# Mutating a nanobody against an antibiotic biosynthesis monooxygenase

The target was an antibiotic biosynthesis monooxygenase from the Terrabacteria group: MVIEIAVITIVPGQEKDFEVAFEKARAYLAASPGCLSYQLTRCIEHPTRYVLRNEWATLADHTEVFRGSDAYQAYRDLVYPYYGAPPDVLHYHDVG

The starting binder was a nanobody, numbered here sequentially rather than by an antibody scheme: EVQLVESGGGLVQAGGSLRLSCVASGIIISSSVIAWYRQPPGNERDWVATIGKDIILYADSVKGRFTVSRDNAKNTLYLQMNSLEPEDTATYYCWDNFNQIWGQGTLVTVSS

Predicted structure:
């Protein structure tokens, strides 16, 4: 199991509309093989900053299977218009 | 291989109009997320507008005055700027969200 942390910056004034768009987009995460969980959070100190925390059975389930899928394309079409900067995406192991 | 080239900048009087172009190569503009940004002299880049597959978004400061459109046959994005004010003076850039590519920019100067 690996943890994906995506730091997302949203263009100013579009935060609520992004959250609505993500509600639609999360169906593609939920249906993806190996996606175990997903959680979108909004930074209190910087309201245009979000963290998406996903859990994947394997790294390849995210980086190869999901990102190589038609579901990923549909996901991107819904959420990427709201991004004001490249998302910072890294993967982590749980160390206890 | 992905390139964005802006053009159409120049000097214009306040209240005037100007149309900027962003010609893309290496991507298909109709299926891309492309944004307009501007950088006023001595300031950071500010978001202006974004066009995606099924959505167009505008910053509050330009809403009602600026319009984004595209010509798929020419693989070109346009920014129509009306009712220009001196505060709109900036270098205007287009940005490809998926490939993280910026154009070289085109300077717009709005005189009083």
């Amino acid at each position: 199991m690996v943890i994906e942390i995506a730091v997302i910056t949203i263009v100013p004034g579009q935060e609520k509309d992004f959250e609505v768009a993500f509600e639609k987009a999360r169906a593609y995460l939920a249906a993806s093989p190996g996606c175990l969980s997903y959680q979108l959070t909004r930074c209190i100190e910087h309201p245009t900053r979000y963290v998406l925390r996903n859990e994947w059975a394997t790294l390849a389930d995210h980086t190869e299977v999901f990102r190589g899928s038609d579901a990923y394309q549909a996901y991107r079409d819904l959420v990427y218009p709201y991004y004001g900067a490249p998302p910072d995406v890294l993967h982590y192991h749980d160390v206890g | 291989e992905v390139q964005l080239v802006e053009s159409g900048g120049g000097l214009v009087q306040a209240g005037g109009s100007l149309r900027l172009s962003c010609v893309a190569s290496g991507i298909i503009i109709s299926s891309s997320v492309i944004a307009w940004y501007r950088q006023p002299p001595g300031n950071e880049r500010d978001w202006v507008a974004t066009i995606g597959k099924d959505i167009i978004l505008y910053a509050d400061s330009v809403k009602g005055r600026f319009t984004v459109s595209r010509d798929n046959a020419k693989n070109t994005l346009y920014l129509q700027m009306n009712s220009l004010e001196p505060e709109d003076t900036a270098t205007y850039y287009c940005w490809d969200n998926f490939n993280q590519i910026w154009g070289q920019g085109t300077l717009v100067t709005v005189s009083s």

The site combined the target's helical residues R76, D77, Y80, P81 and Y82 with the following loop, Y83 to P87, and another loop bearing V11 and Q14. Initially, the binder's CDR1 and CDR2 gathered around target P81, CDR3 reached from target R76 to P86, and framework residues Y37 and W47 met the loops. All structures and binding effects here were computed, and none of these nanobodies was made or assayed. Each variant was built on the best binder so far, the incumbent.

1. K53G with N97R was expected to reduce affinity sharply. In the starting binder, K53 in CDR2 formed a salt bridge with target D77, and N97 in CDR3 hydrogen-bonded to the backbone of target Y80 and Y83. The variant could not be placed reliably. Either the lost charge pair or the long arginine could have been responsible, and both mutations were dropped.

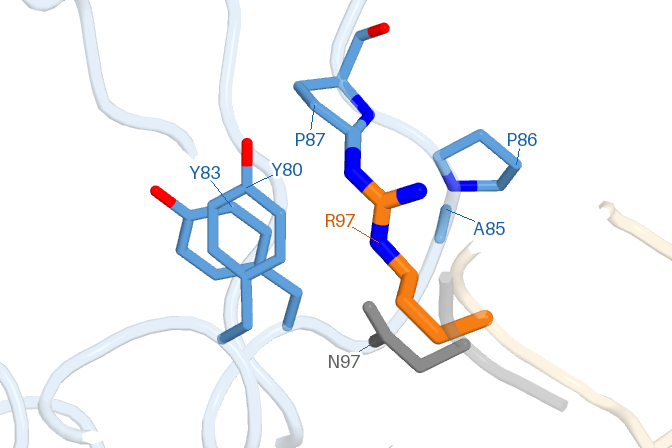
Binder mutation N97R, with the old side chain in gray, the new one in orange, and target Y80, Y83, A85, P86 and P87 in blue. Only one of the repeated predictions is pictured each time, with dashes for its possible hydrogen bonds; the text goes by what most predictions agree on, which may be fewer bonds.

2. With F98H in CDR3, the modelled interface deteriorated severely. The phenylalanine had rested against target R76, whereas the histidine variant had no dependable binding geometry. A smaller, more polar ring was probably a poor substitute for a hydrophobic one, and the starting design remained the incumbent.

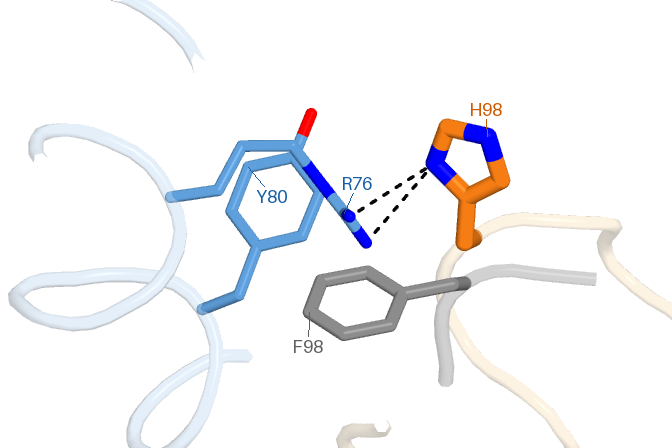
Binder mutation F98H beside target R76 and Y80.

3. N97T was expected to enhance affinity, and it became the incumbent. The asparagine's hydrogen bonds to the backbone of target Y80 and Y83 gave way to a glancing contact with Y80. The contacts did not explain the gain, although a hydrogen bond can be worth little once the cost of stripping water from its partners is paid.

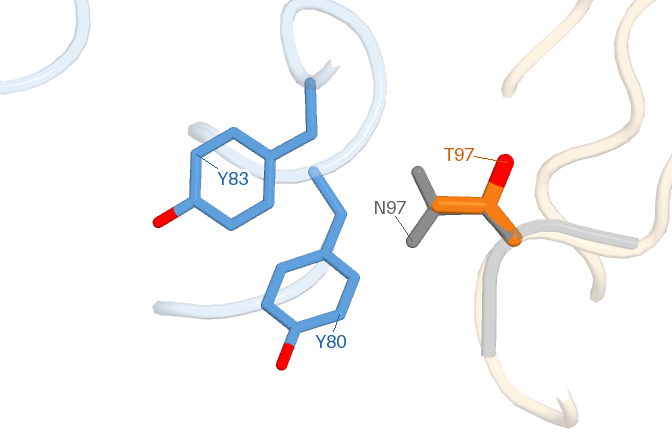
Binder mutation N97T with target Y80 and Y83.

4. F98L lowered the predicted affinity and was discarded. In the incumbent, F98 lay against target R76 and Y80, but leucine kept only Y80. Binder K53 regained its salt bridge to target D77, which apparently did not make up for losing the broad aromatic face.

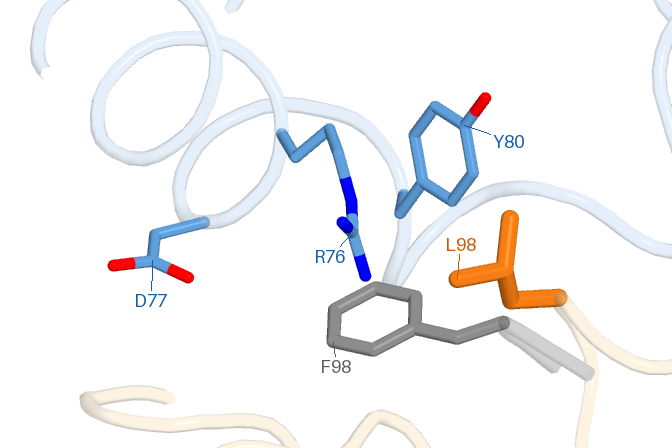
Binder mutation F98L near target R76, D77 and Y80.

5. When S32V in CDR1 was paired with G52F in CDR2, the modelled interface improved, and both were carried forward. Binder position 32 made no lasting contact either way, while F52 covered target Y80 and P81, which glycine had not engaged. The new ring was the likelier contributor, but neither mutation was tried alone. The nanobody also shifted: its V33 and T50 drew back from target P81, and W95 replaced Y37 as hydrogen-bond partner to the backbone of target G84. Binder K53 paired with target D77, though close to the like charge of R76.

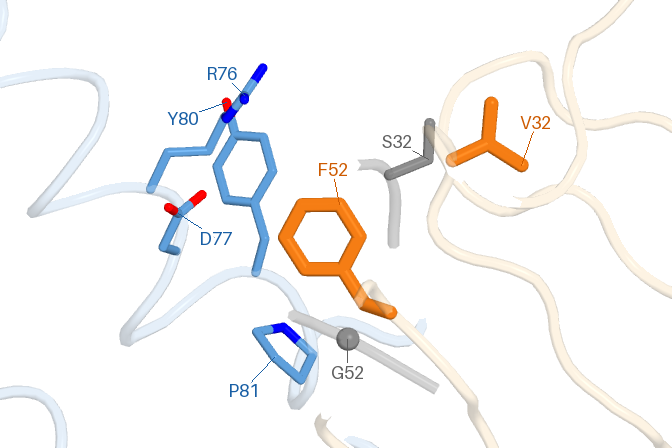
Binder mutations G52F and S32V with target R76, D77, Y80 and P81.

6. L57E in CDR2 caused a large drop in predicted affinity and was rejected. Leucine had sat against target P81 and Y82, and with glutamate no credible complex emerged. Burying a carboxylate against those rings would probably cost hydration without supplying a compensating charge.

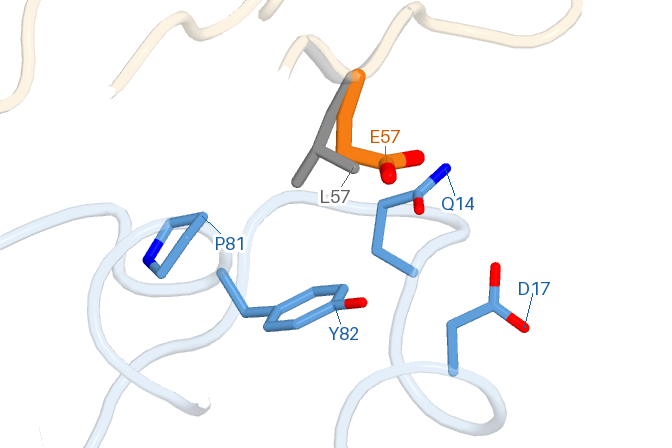
Binder mutation L57E, laid onto the earlier design's pose, with target Q14, D17, P81 and Y82.

7. F98V made the modelled interface deteriorate markedly, so the incumbent stood. In the shifted binder, F98 nestled among target Y80, Y83, P86 and P87, but valine left the binding mode uncertain. Aromatic rings pack well on tyrosine and proline, and a short, branched side chain presumably could not span this patch.

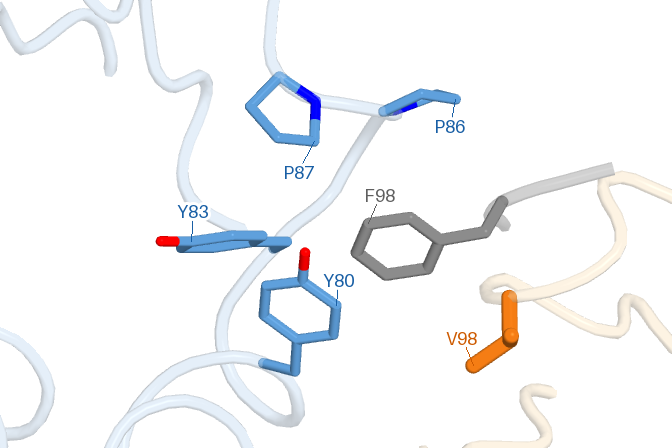
Binder mutation F98V among target Y80, Y83, P86 and P87.

8. Together, T97F and F98Y were expected to reduce affinity, and neither was kept. Binder T97 had lain on target G84 and A85. Its replacement spread over target Y80, Y83, A85 and P86, while binder Y98 retained only Y80. Binder F52 also moved from target Y80 to D77, and binder W95 lost its hydrogen bond. The adjacent rings may have competed for one surface, though their effects could not be separated here.

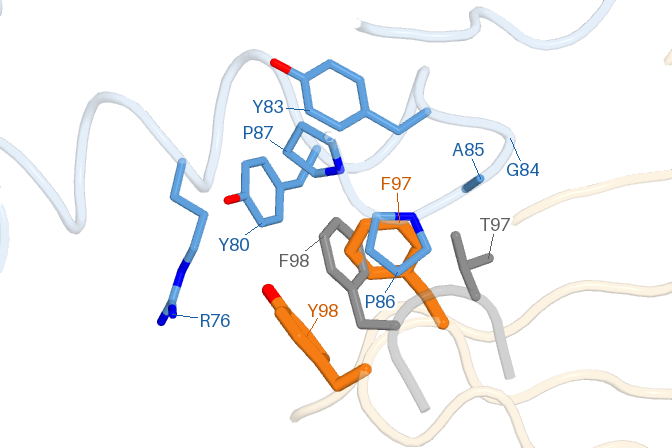
Binder mutations T97F and F98Y with target R76, Y80 and Y83 through P87.

9. T50N in CDR2 improved the modelled interface and gave the next incumbent. Threonine had only grazed target P81, whereas asparagine hydrogen-bonded to the backbone of P81 and Y83. Binder L57 also picked up a contact with target Q14. The amide's longer reach seems to have brought it to main-chain groups that the hydroxyl had missed.

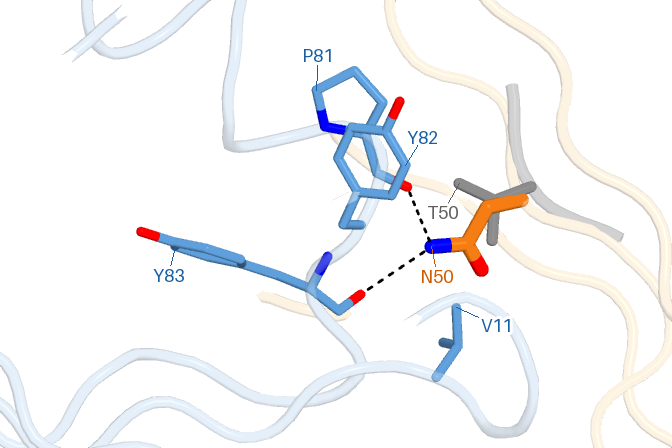
Binder mutation T50N with target V11, P81, Y82 and Y83.

10. F98Y on its own was predicted to weaken binding and was set aside. Phenylalanine's packing against target Y80, Y83, P86 and P87 dwindled to a faint touch on P86, although binder F52 gained contact with target D77. The added hydroxyl probably did not fit, or resisted burial, and so displaced the ring.

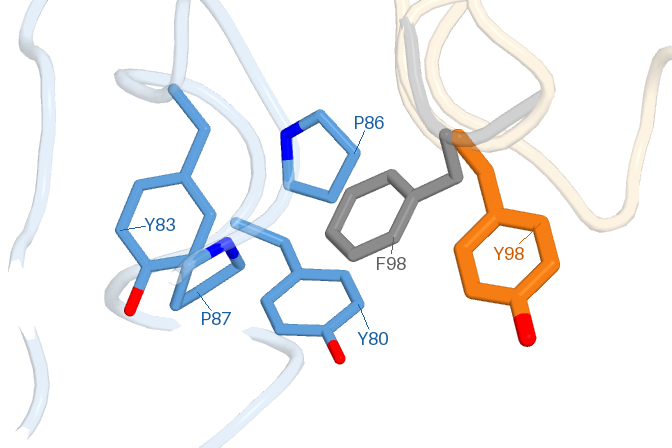
Binder mutation F98Y beside target Y80, Y83, P86 and P87.

11. L57W was expected to reduce affinity greatly, and leucine stayed. It had fitted against target Q14, P81 and Y82, whereas the tryptophan variant found no convincing placement. Taken with the glutamate result, this suggested that the position needed moderate size as well as nonpolar character.

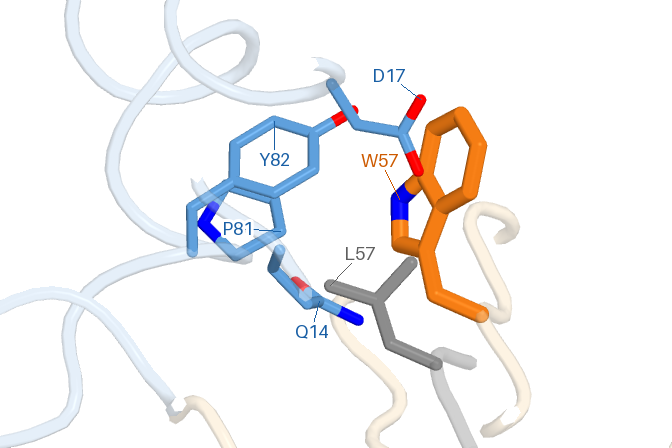
Binder mutation L57W near target Q14, D17, P81 and Y82.

12. Y58H in CDR2 left the predicted affinity essentially unchanged and was not adopted. Both side chains merely brushed target Q14, so there was probably little to gain or lose by exchanging them at this edge of the interface.

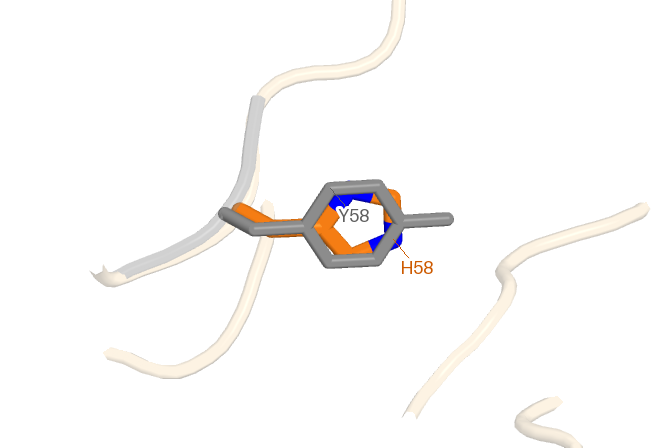
Binder mutation Y58H, with no target residue close enough to be drawn.

13. After W95N in CDR3, the modelled interface was about as good as before, and the incumbent was retained. Tryptophan had hydrogen-bonded to the backbone of target G84, while asparagine made no persistent contact. That bond apparently contributed little on balance.

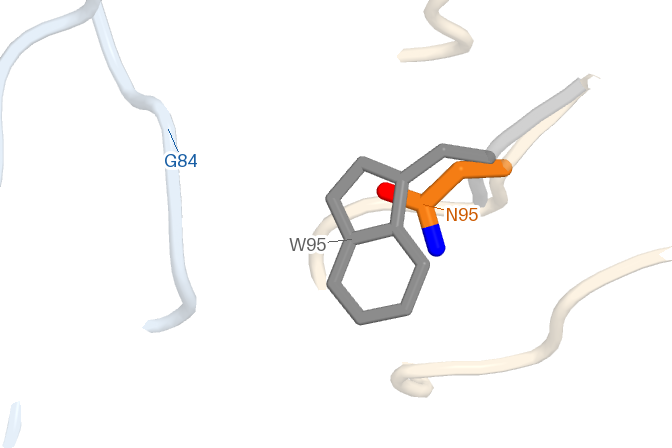
Binder mutation W95N with target G84.

14. Combining N50F and F98L brought a steep fall in expected affinity, and the pair was rejected. It removed both the amide that bonded to the backbone of target P81 and Y83 and the ring that lay among target Y80, Y83, P86 and P87. No trustworthy arrangement remained. F98L had already been unfavorable in an earlier incumbent, so the share due to N50F was unknown.

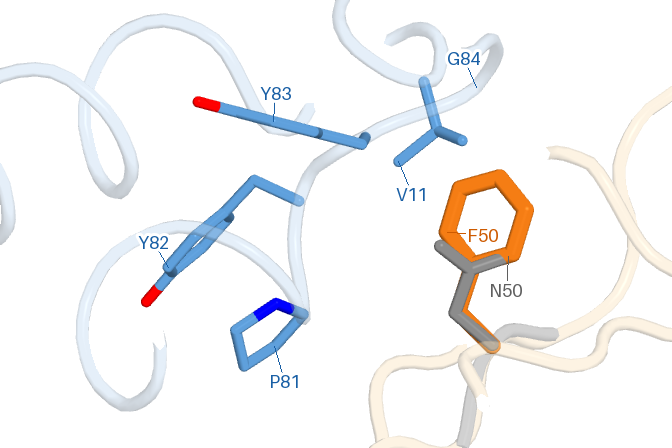
Binder mutation N50F, laid onto the earlier design's pose, with target V11, P81, Y82, Y83 and G84.

15. With V33T in CDR1, the modelled interface deteriorated, and valine was kept. Threonine exchanged packing on target Y80 for a hydrogen bond to its backbone, and binder F98 lost touch with target P87. Since the two side chains are similar in shape, the result suggested that nonpolar contact was worth more here than the new bond.

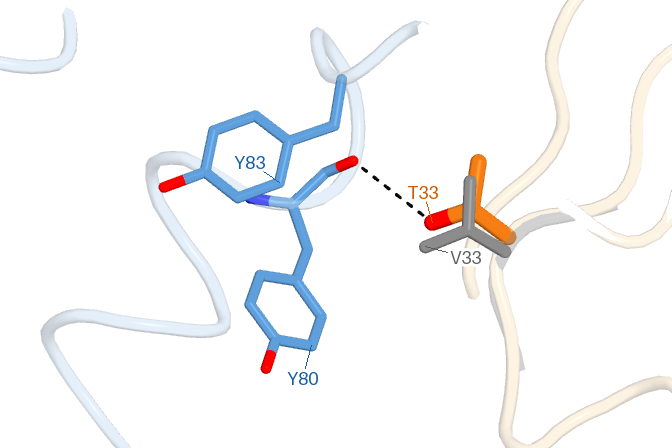
Binder mutation V33T beside target Y80 and Y83.

16. V33I made no appreciable difference to predicted affinity and did not displace the incumbent. Isoleucine preserved valine's contact with target Y80 and also reached Y83. There seemed to be room for an extra carbon, but no clear reward for it.

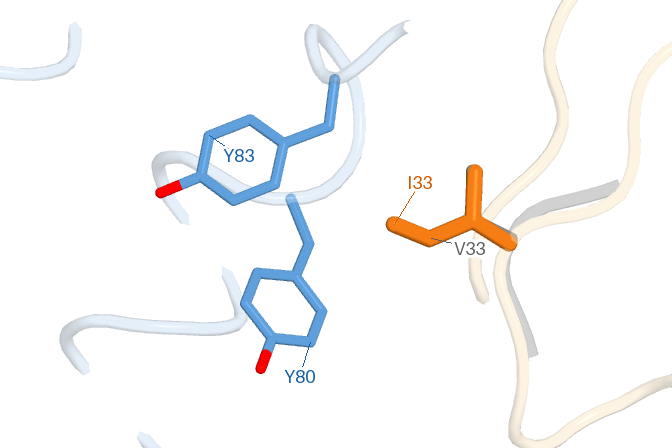
Binder mutation V33I beside target Y80 and Y83.

The best design overall was variant 9, which carried S32V, T50N, G52F and N97T: EVQLVESGGGLVQAGGSLRLSCVASGIIISSVVIAWYRQPPGNERDWVANIFKDIILYADSVKGRFTVSRDNAKNTLYLQMNSLEPEDTATYYCWDTFNQIWGQGTLVTVSS

Its interface was modelled with confidence, and it was predicted to bind far better than the starting nanobody.

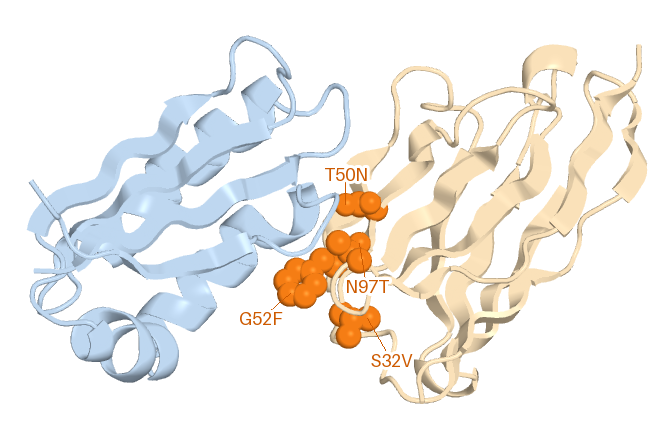
The whole final complex, with the target in pale blue, the binder in pale orange and the side chains that differ from the start as orange spheres.

The predictions favored a binder that covered the target's tyrosines and prolines with well-fitted nonpolar side chains. Phenylalanine at binder position 98, against target Y80, Y83, P86 and P87, outperformed histidine, leucine, valine and tyrosine. Leucine at binder position 57 suited target Q14, P81 and Y82, and valine or isoleucine at position 33 suited target Y80. Binder F52 added a ring over target Y80 and P81, although its benefit was seen only alongside V32.

Among the binder's polar residues, the predictions preferred asparagine at position 50, where it reached the target backbone, and compact threonine at 97. Binder K53 kept its salt bridge to target D77, but its value was never isolated, while positions 58 and 95 each tolerated the one substitution tried. The changes to avoid, by these predictions, were a negative charge or a bulky ring at 57, a smaller or more polar residue at 98, and a hydroxyl at 33, even when it offered a new hydrogen bond.